Designing a minibinder against an MqsR family toxin

The target is an MqsR family toxin from a type II toxin-antitoxin system. Its sequence is: MHHAQPWQVILFLMLFKEFTQNNFKFVKRDKSLDSIARLGITLKQAKQEILGLTFEHYCRGPVPDTSKGGELWEFGKRIAGKEIFIRLKVVLQHKMAKCQSFHVAEKPLQYPYKGGGK

The starting design is a helical minibinder of 93 residues: NFEEFDDEMFDVLAELQEALEKLKKYDPEKAQKFQKLSVKAFEIYQASISKISSSDSDDDDDDDDSFFSEIISEFFEEFKNIIRRIKREIKKL

The two are predicted to dock like this:
């Protein structure tokens, strides 16, 4: 099981959040759009929930994106009473922050650093 | 020792975040500038690590561990320098 260290998660989130200021892409998969509709939120509100992530929301990663290359970082967060699975990527060449997945978790998620981990 | 490094880096990042929050209370524009410098340092680190990881070397190469250690050490020192600069700005207030 591949886990980044807490400091690596913090740095990923700092980089991701900086890139969202000028180049944020939400990938509009059916599963993500369906989940956003079920939550009763907008894409702008989903972005705000992503900007609220901390290292305690980390679940797993980086893991390879086998389809498009690069690496995916996986998080979980309770939003409007539902546990939401979030997969994030940075594309350094374009200074782009991408939300690859944002949907209701199909299984309970594990949070290795919840409670202030190291 | 990698475990000691991970703990030190976590502590350095906690110190950075604390210093940025303190500066933000008095000078949010300057705090944002240092936030961007911190992110730039990490971006450079990631680019450096990506180059080494994508190397065409087929060998199990001990030099790779030395390069990773050197890159990580330089990155660590850059964050310490940014923290020192933030503290100097806070002292002016």
């Amino acid at each position: 099981m591949h886990h980044a260290q807490p400091w690596q998660v913090i740095l990923f989130l700092m980089l991701f959040k900086e890139f969202t200021q000028n180049n944020f892409k939400f990938v509009k998969r059916d599963k993500s759009l369906d989940s956003i509709a079920r939550l009763g939120i907008t894409l702008k509100q989903a972005k705000q929930e992503i900007l609220g992530l901390t290292f305690e929301h980390y679940c797993r990663g980086p893991v390879p994106d086998t389809s498009k290359g690069g690496e995916l970082w996986e998080f979980g967060k309770r939003i409007a009473g539902k546990e939401i699975f979030i997969r994030l990527k940075v594309v350094l060449q374009h200074k782009m922050a991408k939300c690859q997945s944002f949907h209701v978790a199909e299984k309970p998620l594990q949070y290795p650093y919840k409670g202030g981990g190291k | 020792n990698f475990e000691e490094f991970d703990d030190e880096m976590f502590d350095v990042l906690a110190e950075l975040q604390e210093a940025l929050e303190k500066l933000k209370k008095y000078d949010p524009e300057k705090a944002q500038k240092f936030q961007k410098l911190s992110v730039k340092a990490f971006e450079i680190y990631q680019a450096s690590i990506s180059k080494i990881s994508s190397s065409d070397s087929d060998d199990d190469d001990d030099d790779d561990d030395s390069f990773f250690s050197e890159i990580i050490s330089e990155f660590f020192e850059e964050f310490k320098n940014i923290i020192r600069r933030i503290k100097r700005e806070i002292k002016k207030l």

The site lies mostly along a helix near the target's N-terminus. Target Trp7, Ile10, Leu11, Met14 and Leu15 form a hydrophobic strip, with Gln5 at one end and Glu18 and Gln21 at the other. All structures and changes in binding described here come from computation, not experiment. Each variant is compared with the parent sequence, meaning the best design up to that point.

1. What happens when binder Phe79, which rests against target Leu11 from helix 3, is swapped to Asp? Predicted affinity decreases, and Phe79 stays. The variant cannot be placed reliably on the target, so its contacts are unknown. A likely cost is putting a short, charged side chain where a ring covers a hydrophobic surface.

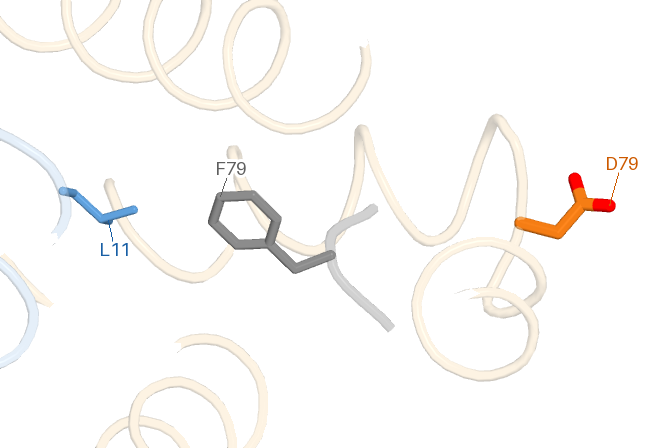
Phe79 to Asp beside target Leu11, with the variant laid onto the parent's pose, the old side chain in gray, the new one in orange and the target in blue. Throughout, dashed lines are the polar contacts of just the one model drawn; some don't hold up in repeat predictions, and the text doesn't count them.

2. Binder Lys36, on helix 2, forms a salt bridge with target Glu18, so how does Lys36 to Tyr fare? It comes out behind in the prediction and is dropped. No dependable binding arrangement emerges. Tyrosine removes the charge pairing and adds a bulky ring, which may fit poorly at this polar end of the site.

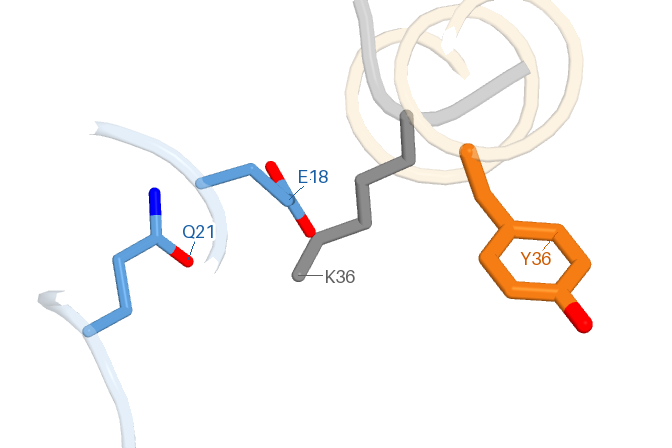
Lys36 to Tyr, with target Glu18 and Gln21.

3. What about three binder swaps together, Asp6 to Glu, Gln17 to Arg and Lys36 to Gln? In the parent sequence, Asp6 lies against target Gln5 and Trp7 and hydrogen-bonds to Trp7, Gln17 grazes target Ile10, and Lys36 pairs with target Glu18. The combination is predicted to bind worse and is not kept. Its position on the target is uncertain, and no single swap can be blamed.

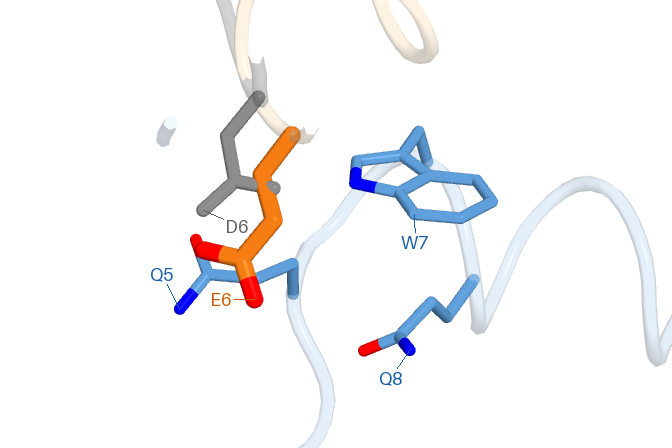
Asp6 to Glu, overlaid on the parent's pose, with target Gln5, Trp7 and Gln8.

4. Binder Glu43 touches target Leu15 from helix 2 and forms a salt bridge with target Lys95, so what does Glu43 to Gln do? The swap is expected to hurt, and the parent sequence stands. The modelled complex is too uncertain to show new contacts. Glutamine has nearly the same shape but no charge, so it probably gives up the salt bridge while offering nothing in return.

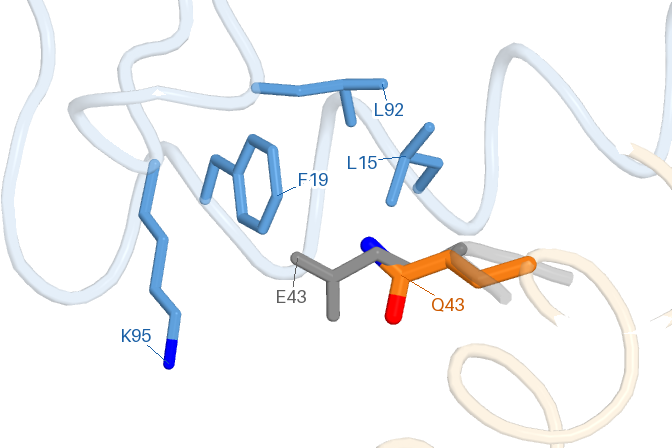
Glu43 to Gln among target Leu15, Phe19, Leu92 and Lys95.

5. How does the binder respond to Asp6 to Arg, on helix 1, where the aspartate touches target Gln5 and hydrogen-bonds to target Trp7? Predicted affinity decreases, so Asp6 remains. No trustworthy placement is found. A long, positive side chain plausibly cannot reproduce the close hydrogen bond of a short acceptor.

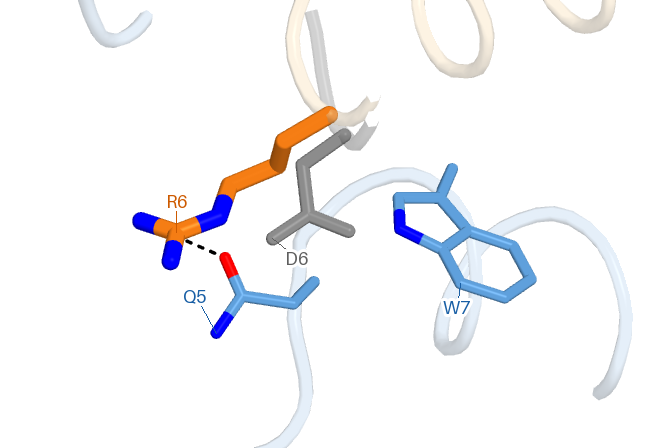
Asp6 to Arg next to target Gln5 and Trp7.

6. What follows from Phe10 to Lys, given that this ring on binder helix 1 nestles among target Pro6, Ile10, Phe55 and Lys118? The swap is predicted to be damaging and is discarded. Where the variant would sit is unclear. Lysine lacks the ring's broad nonpolar face and would bring a positive charge near target Lys118, either of which could explain the loss.

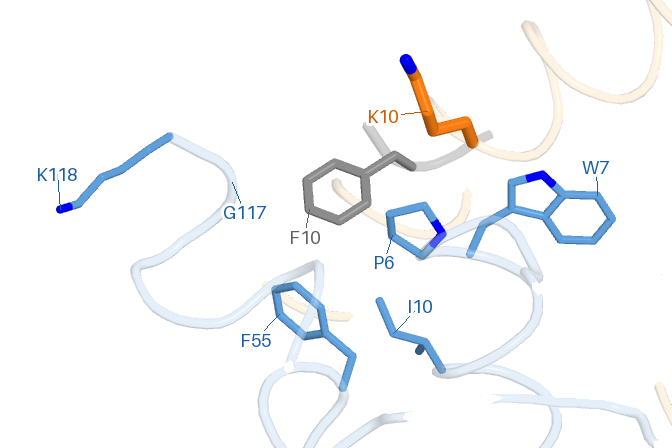
Phe10 to Lys, with target Pro6, Ile10, Phe55 and Lys118.

7. Binder Gln35, on helix 2, only brushes target Met14 and Glu18, so what comes of Gln35 to Val? The variant is predicted to bind worse and is set aside. It yields no reliable complex, and such faint original contacts do not explain the result. Valine's low preference for helices is one possibility.

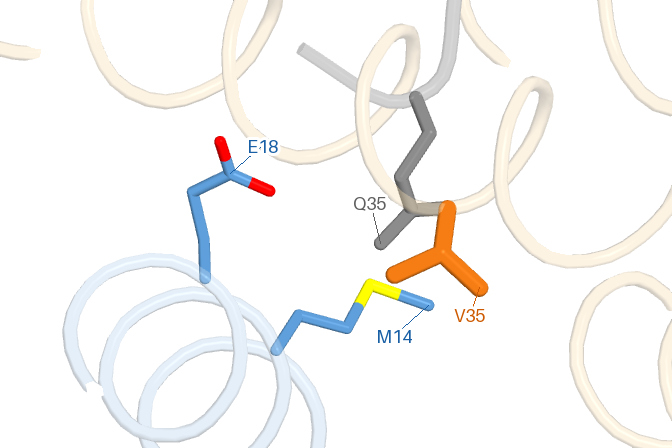
Gln35 to Val near target Met14 and Glu18.

8. What does a hydroxyl do in Phe42 to Tyr, where the ring on binder helix 2 lies against target Leu11 and Leu15? Predicted affinity increases greatly, and this variant becomes the parent sequence. Tyr42 covers the same two leucines, so the contacts do not account for the gain. The hydroxyl may suit a partly exposed edge of the interface while the ring preserves the hydrophobic fit.

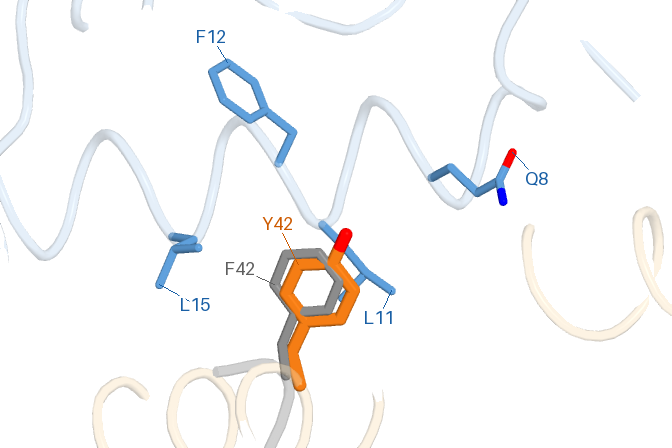
Phe42 to Tyr, with target Gln8, Leu11, Phe12 and Leu15.

9. How do the binder swaps Lys36 to Ser, Glu43 to Ile and Glu70 to Gly work together? Beforehand, Lys36 pairs with target Glu18, Glu43 touches target Leu15 and pairs with target Lys95, and Glu70, on helix 3, has no lasting contact with the target. The variant comes out far ahead in the prediction, and all three swaps are carried forward. Ser36 now hydrogen-bonds to target Glu18, while Ile43 sits against target Leu15 and Leu92. A compact hydrogen bond and wider hydrophobic cover may be worth more than salt bridges that compete with water, though each swap's share is unknown.

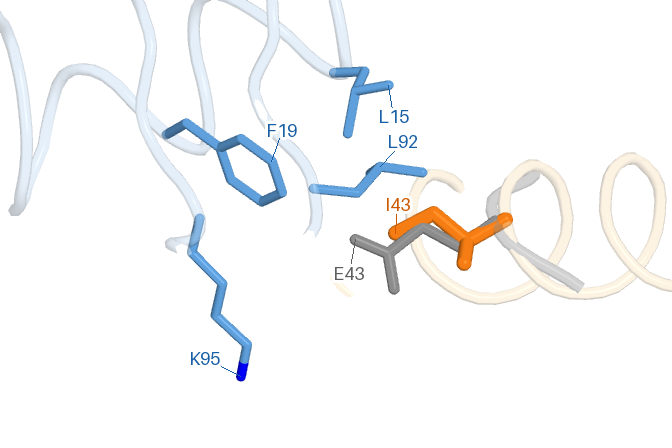
Glu43 to Ile among target Leu15, Phe19, Leu92 and Lys95.

10. What if the binder takes Phe5 to Ala, Leu16 to Met and Gln32 to Phe? In the parent sequence, Phe5 leans on target Trp7, Leu16 just reaches target Met14, and Gln32 hydrogen-bonds to target Glu18 and Gln21. The set is predicted to be very damaging and is rejected. It has no well-defined position on the target. Lost cover for the tryptophan and lost hydrogen bonds are both plausible causes, but cannot be separated.

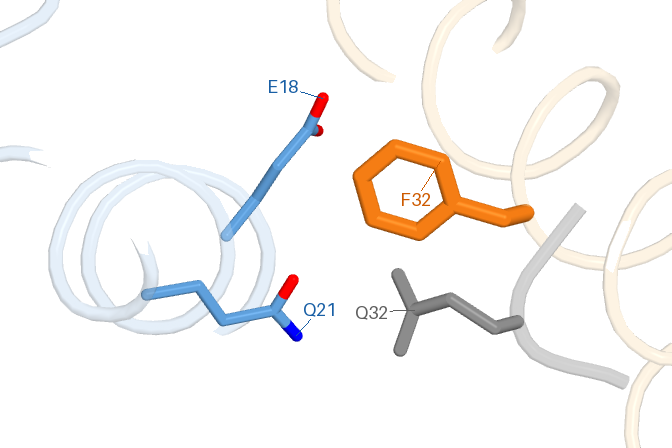
Gln32 to Phe beside target Glu18 and Gln21.

11. What comes of exchanging aromatic residues in the binder, with Phe10 to Tyr, Tyr45 to Phe and Phe75 to Tyr? Phe10 sits among target Pro6, Ile10, Phe55, Gly117 and Lys118, Tyr45 meets target Trp7, and Phe75 meets target Trp7 and Leu11. Predicted affinity decreases sharply, and none of the swaps is kept. The new contacts cannot be read with confidence. Each swap only adds or removes a hydroxyl, which suggests that at least one of these rings is sensitive to small changes in size or polarity.

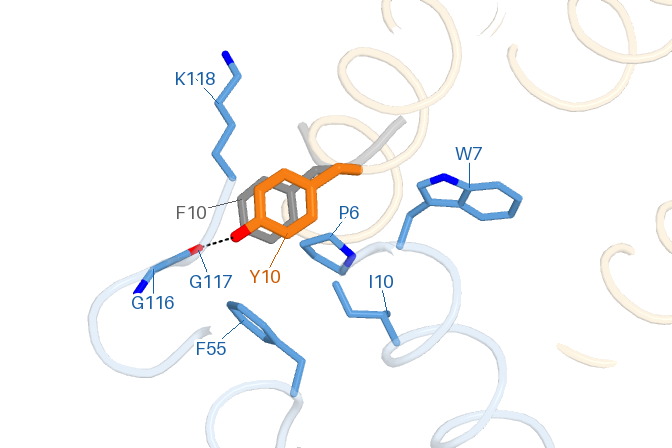
Phe10 to Tyr, with target Pro6, Ile10, Phe55, Gly117 and Lys118.

12. How does the binder fare with Met9 to Phe, Phe10 to Leu and Phe75 to His? Met9 touches target Trp7, Phe10 occupies the patch around target Pro6, Ile10 and Phe55, and Phe75 spans target Trp7 and Leu11. This variant is predicted to bind much worse, leaving the parent sequence unchanged. No convincing complex is modelled. Reshaping these hydrophobic contacts all at once probably spoils the fit, although the responsible swap is not isolated.

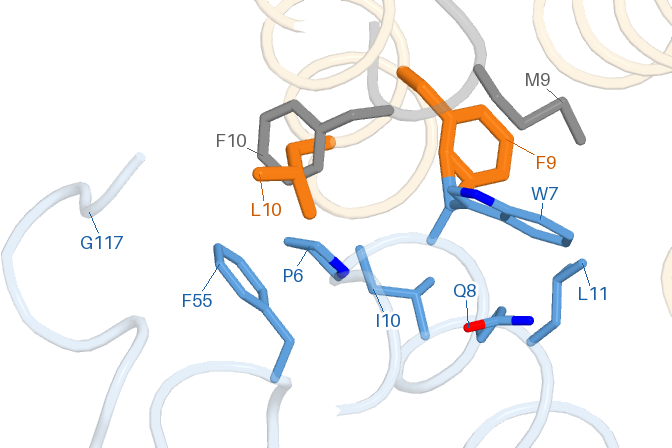
Phe10 to Leu and Met9 to Phe, with target Pro6, Trp7, Ile10, Leu11 and Phe55.

13. Binder Gln46, on helix 2, makes glancing contact with target Leu15, so what does Gln46 to His change? The swap is expected to hurt, and Gln46 stays. His46 makes a similarly faint contact with target Glu71 instead. Exchanging one marginal contact for another offers no clear explanation.

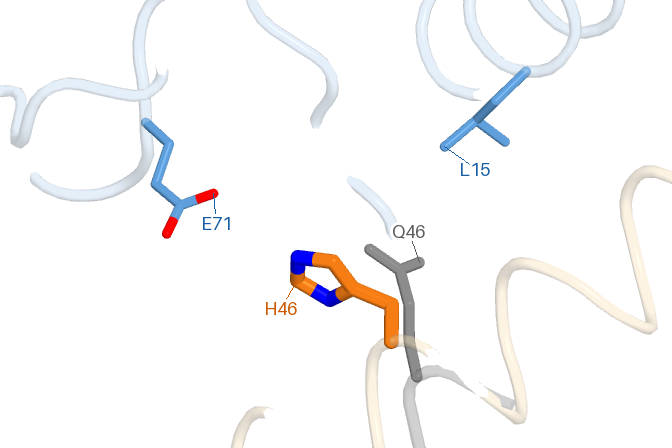
Gln46 to His, with target Leu15 and Glu71.

14. What happens with Ser36 to Tyr, now that this binder serine hydrogen-bonds to target Glu18? The variant comes out behind in the prediction, so Ser36 is retained. Tyr36 lies against the glutamate but makes no hydrogen bond to it. Tyrosine has now trailed both lysine and serine here, suggesting that a well-placed polar interaction matters more than added bulk.

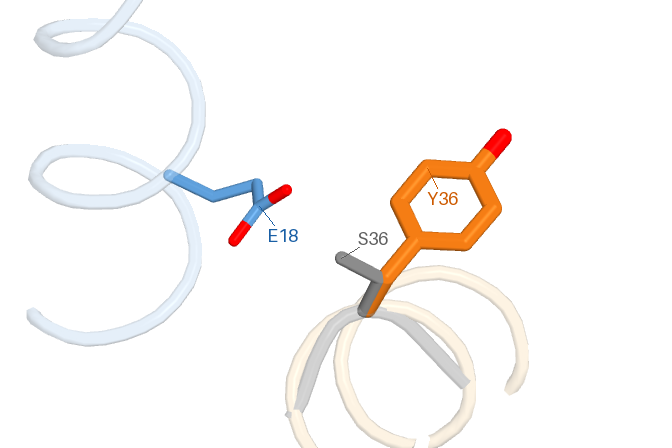
Ser36 to Tyr beside target Glu18.

15. What is the effect of Ile72 to Asn, at a position on binder helix 3 with no persistent target contact? The swap is predicted to be advantageous and joins the parent sequence. Asn72 has no regular contact with the target either, so the interface does not explain the gain. An indirect effect on how helix 3 sits is conceivable.

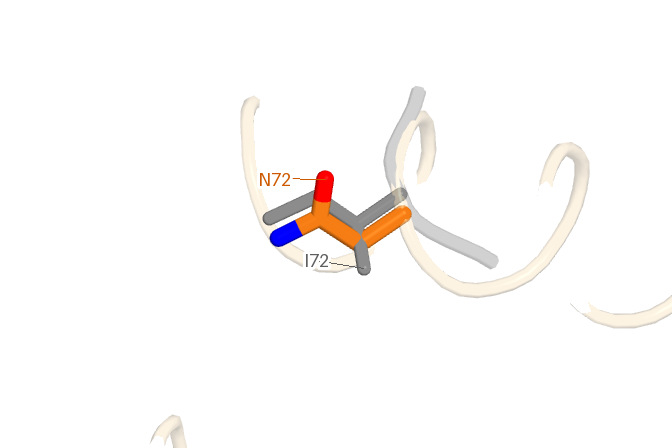
Ile72 to Asn, with no target residue near enough to be drawn.

16. What do Ser38 to Met, Ile43 to Val and Phe79 to Tyr do to the binder together? Ser38 skims target Met14, Ile43 contacts target Leu15 and Leu92, and Phe79 rests on target Leu11. The prediction puts this variant far behind, and it is dropped. Its binding geometry is unresolved. Methionine may crowd the interface, valine may fall short of the leucines, or the new hydroxyl may be buried unfavorably, and the result cannot distinguish among these.

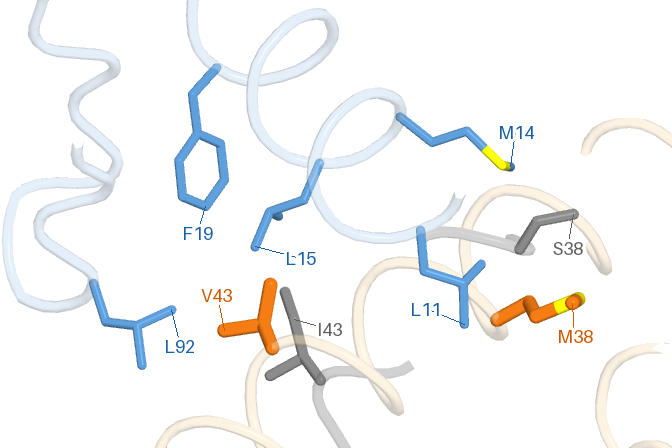
Ile43 to Val and Ser38 to Met, with target Leu11, Met14, Leu15, Phe19 and Leu92.

17. Binder Asp6 touches target Gln5 and Trp7 and hydrogen-bonds to the latter, so how does Asp6 to Asn compare? The swap is predicted to be tolerated, with essentially no change, and the parent sequence keeps Asp6. Asn6 touches and hydrogen-bonds to both target residues, while binder Gln35 settles against target Met14. Since the arginine variant and the combination containing glutamate both fall behind, a short hydrogen-bonding side chain seems to matter more here than negative charge.

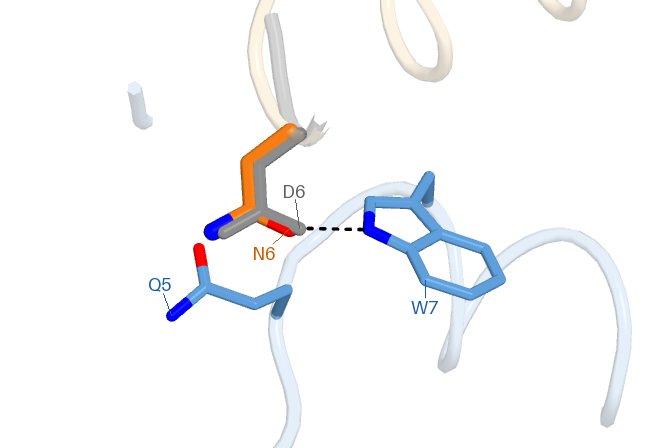
Asp6 to Asn next to target Gln5 and Trp7.

18. What does Phe10 to Tyr do alone, with the binder's ring lying among target Pro6, Ile10, Phe55 and Gly117? Predicted affinity decreases steeply, and Phe10 stays. The variant finds no reliable seat on the target. This largely nonpolar patch probably lacks room or a partner for the hydroxyl. The swap could be enough to explain variant 11, though that does not clear the other two made there.

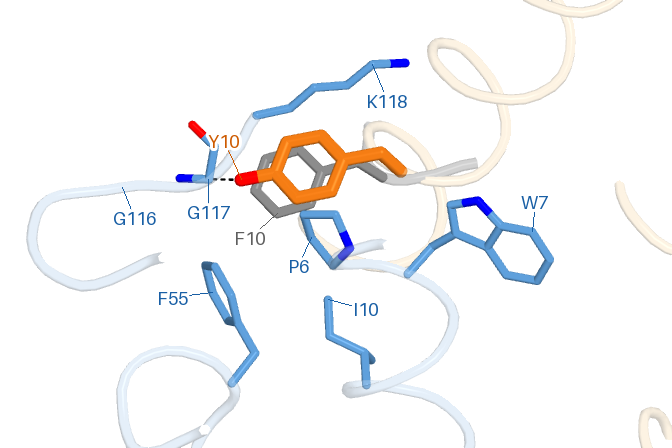
Phe10 to Tyr, with target Pro6, Trp7, Ile10, Phe55 and Gly117.

The best design overall is variant 15, which carries Lys36 to Ser, Phe42 to Tyr, Glu43 to Ile, Glu70 to Gly and Ile72 to Asn. It is predicted to bind far better than the start, and its interface is modelled with confidence. Its sequence is: NFEEFDDEMFDVLAELQEALEKLKKYDPEKAQKFQSLSVKAYIIYQASISKISSSDSDDDDDDDDSFFSGINSEFFEEFKNIIRRIKREIKKL

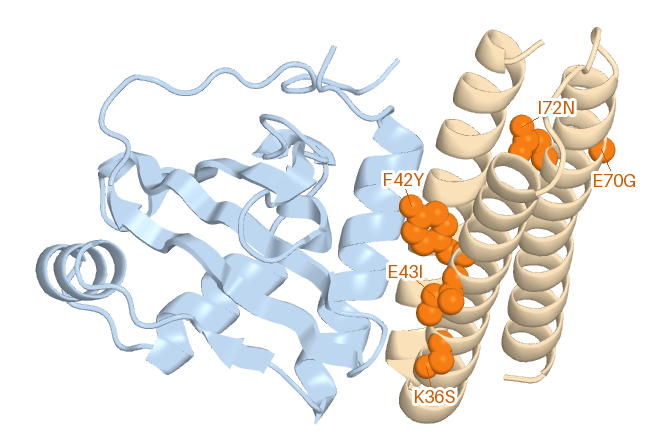
The whole final complex, with the target in pale blue, the binder in pale orange and the side chains that differ from the start as orange spheres.

The predictions favor a binder that covers the target's hydrophobic strip with aromatic and aliphatic side chains. Binder Phe5, Met9, Leu13, Tyr45 and Phe75 gather around target Trp7, while binder Leu13, Tyr42, Phe75 and Phe79 cover target Leu11. Binder Val39, Tyr42 and Ile43 continue over target Leu15, with the isoleucine also reaching target Leu92. The choice of ring depends on the position: tyrosine is strongly favored over phenylalanine at binder position 42, and the reverse holds at position 10.

At the ends of the strip, the predictions favor hydrogen bonds: Asp or Asn at binder position 6 for target Trp7, and binder Gln32 and Ser36 for target Glu18, with Gln32 also reaching target Gln21. The gain from Ser36 and Ile43 is seen only as a package with Gly70, and Asn72 is favored without any steady target contact. In the binder, the predictions argue against Lys or Tyr at position 10, Asp at 79, Arg at 6, Tyr at 36 and Gln at 43, and also against Val at 35 and His at 46, even though those two positions lie at the fringe of the interface.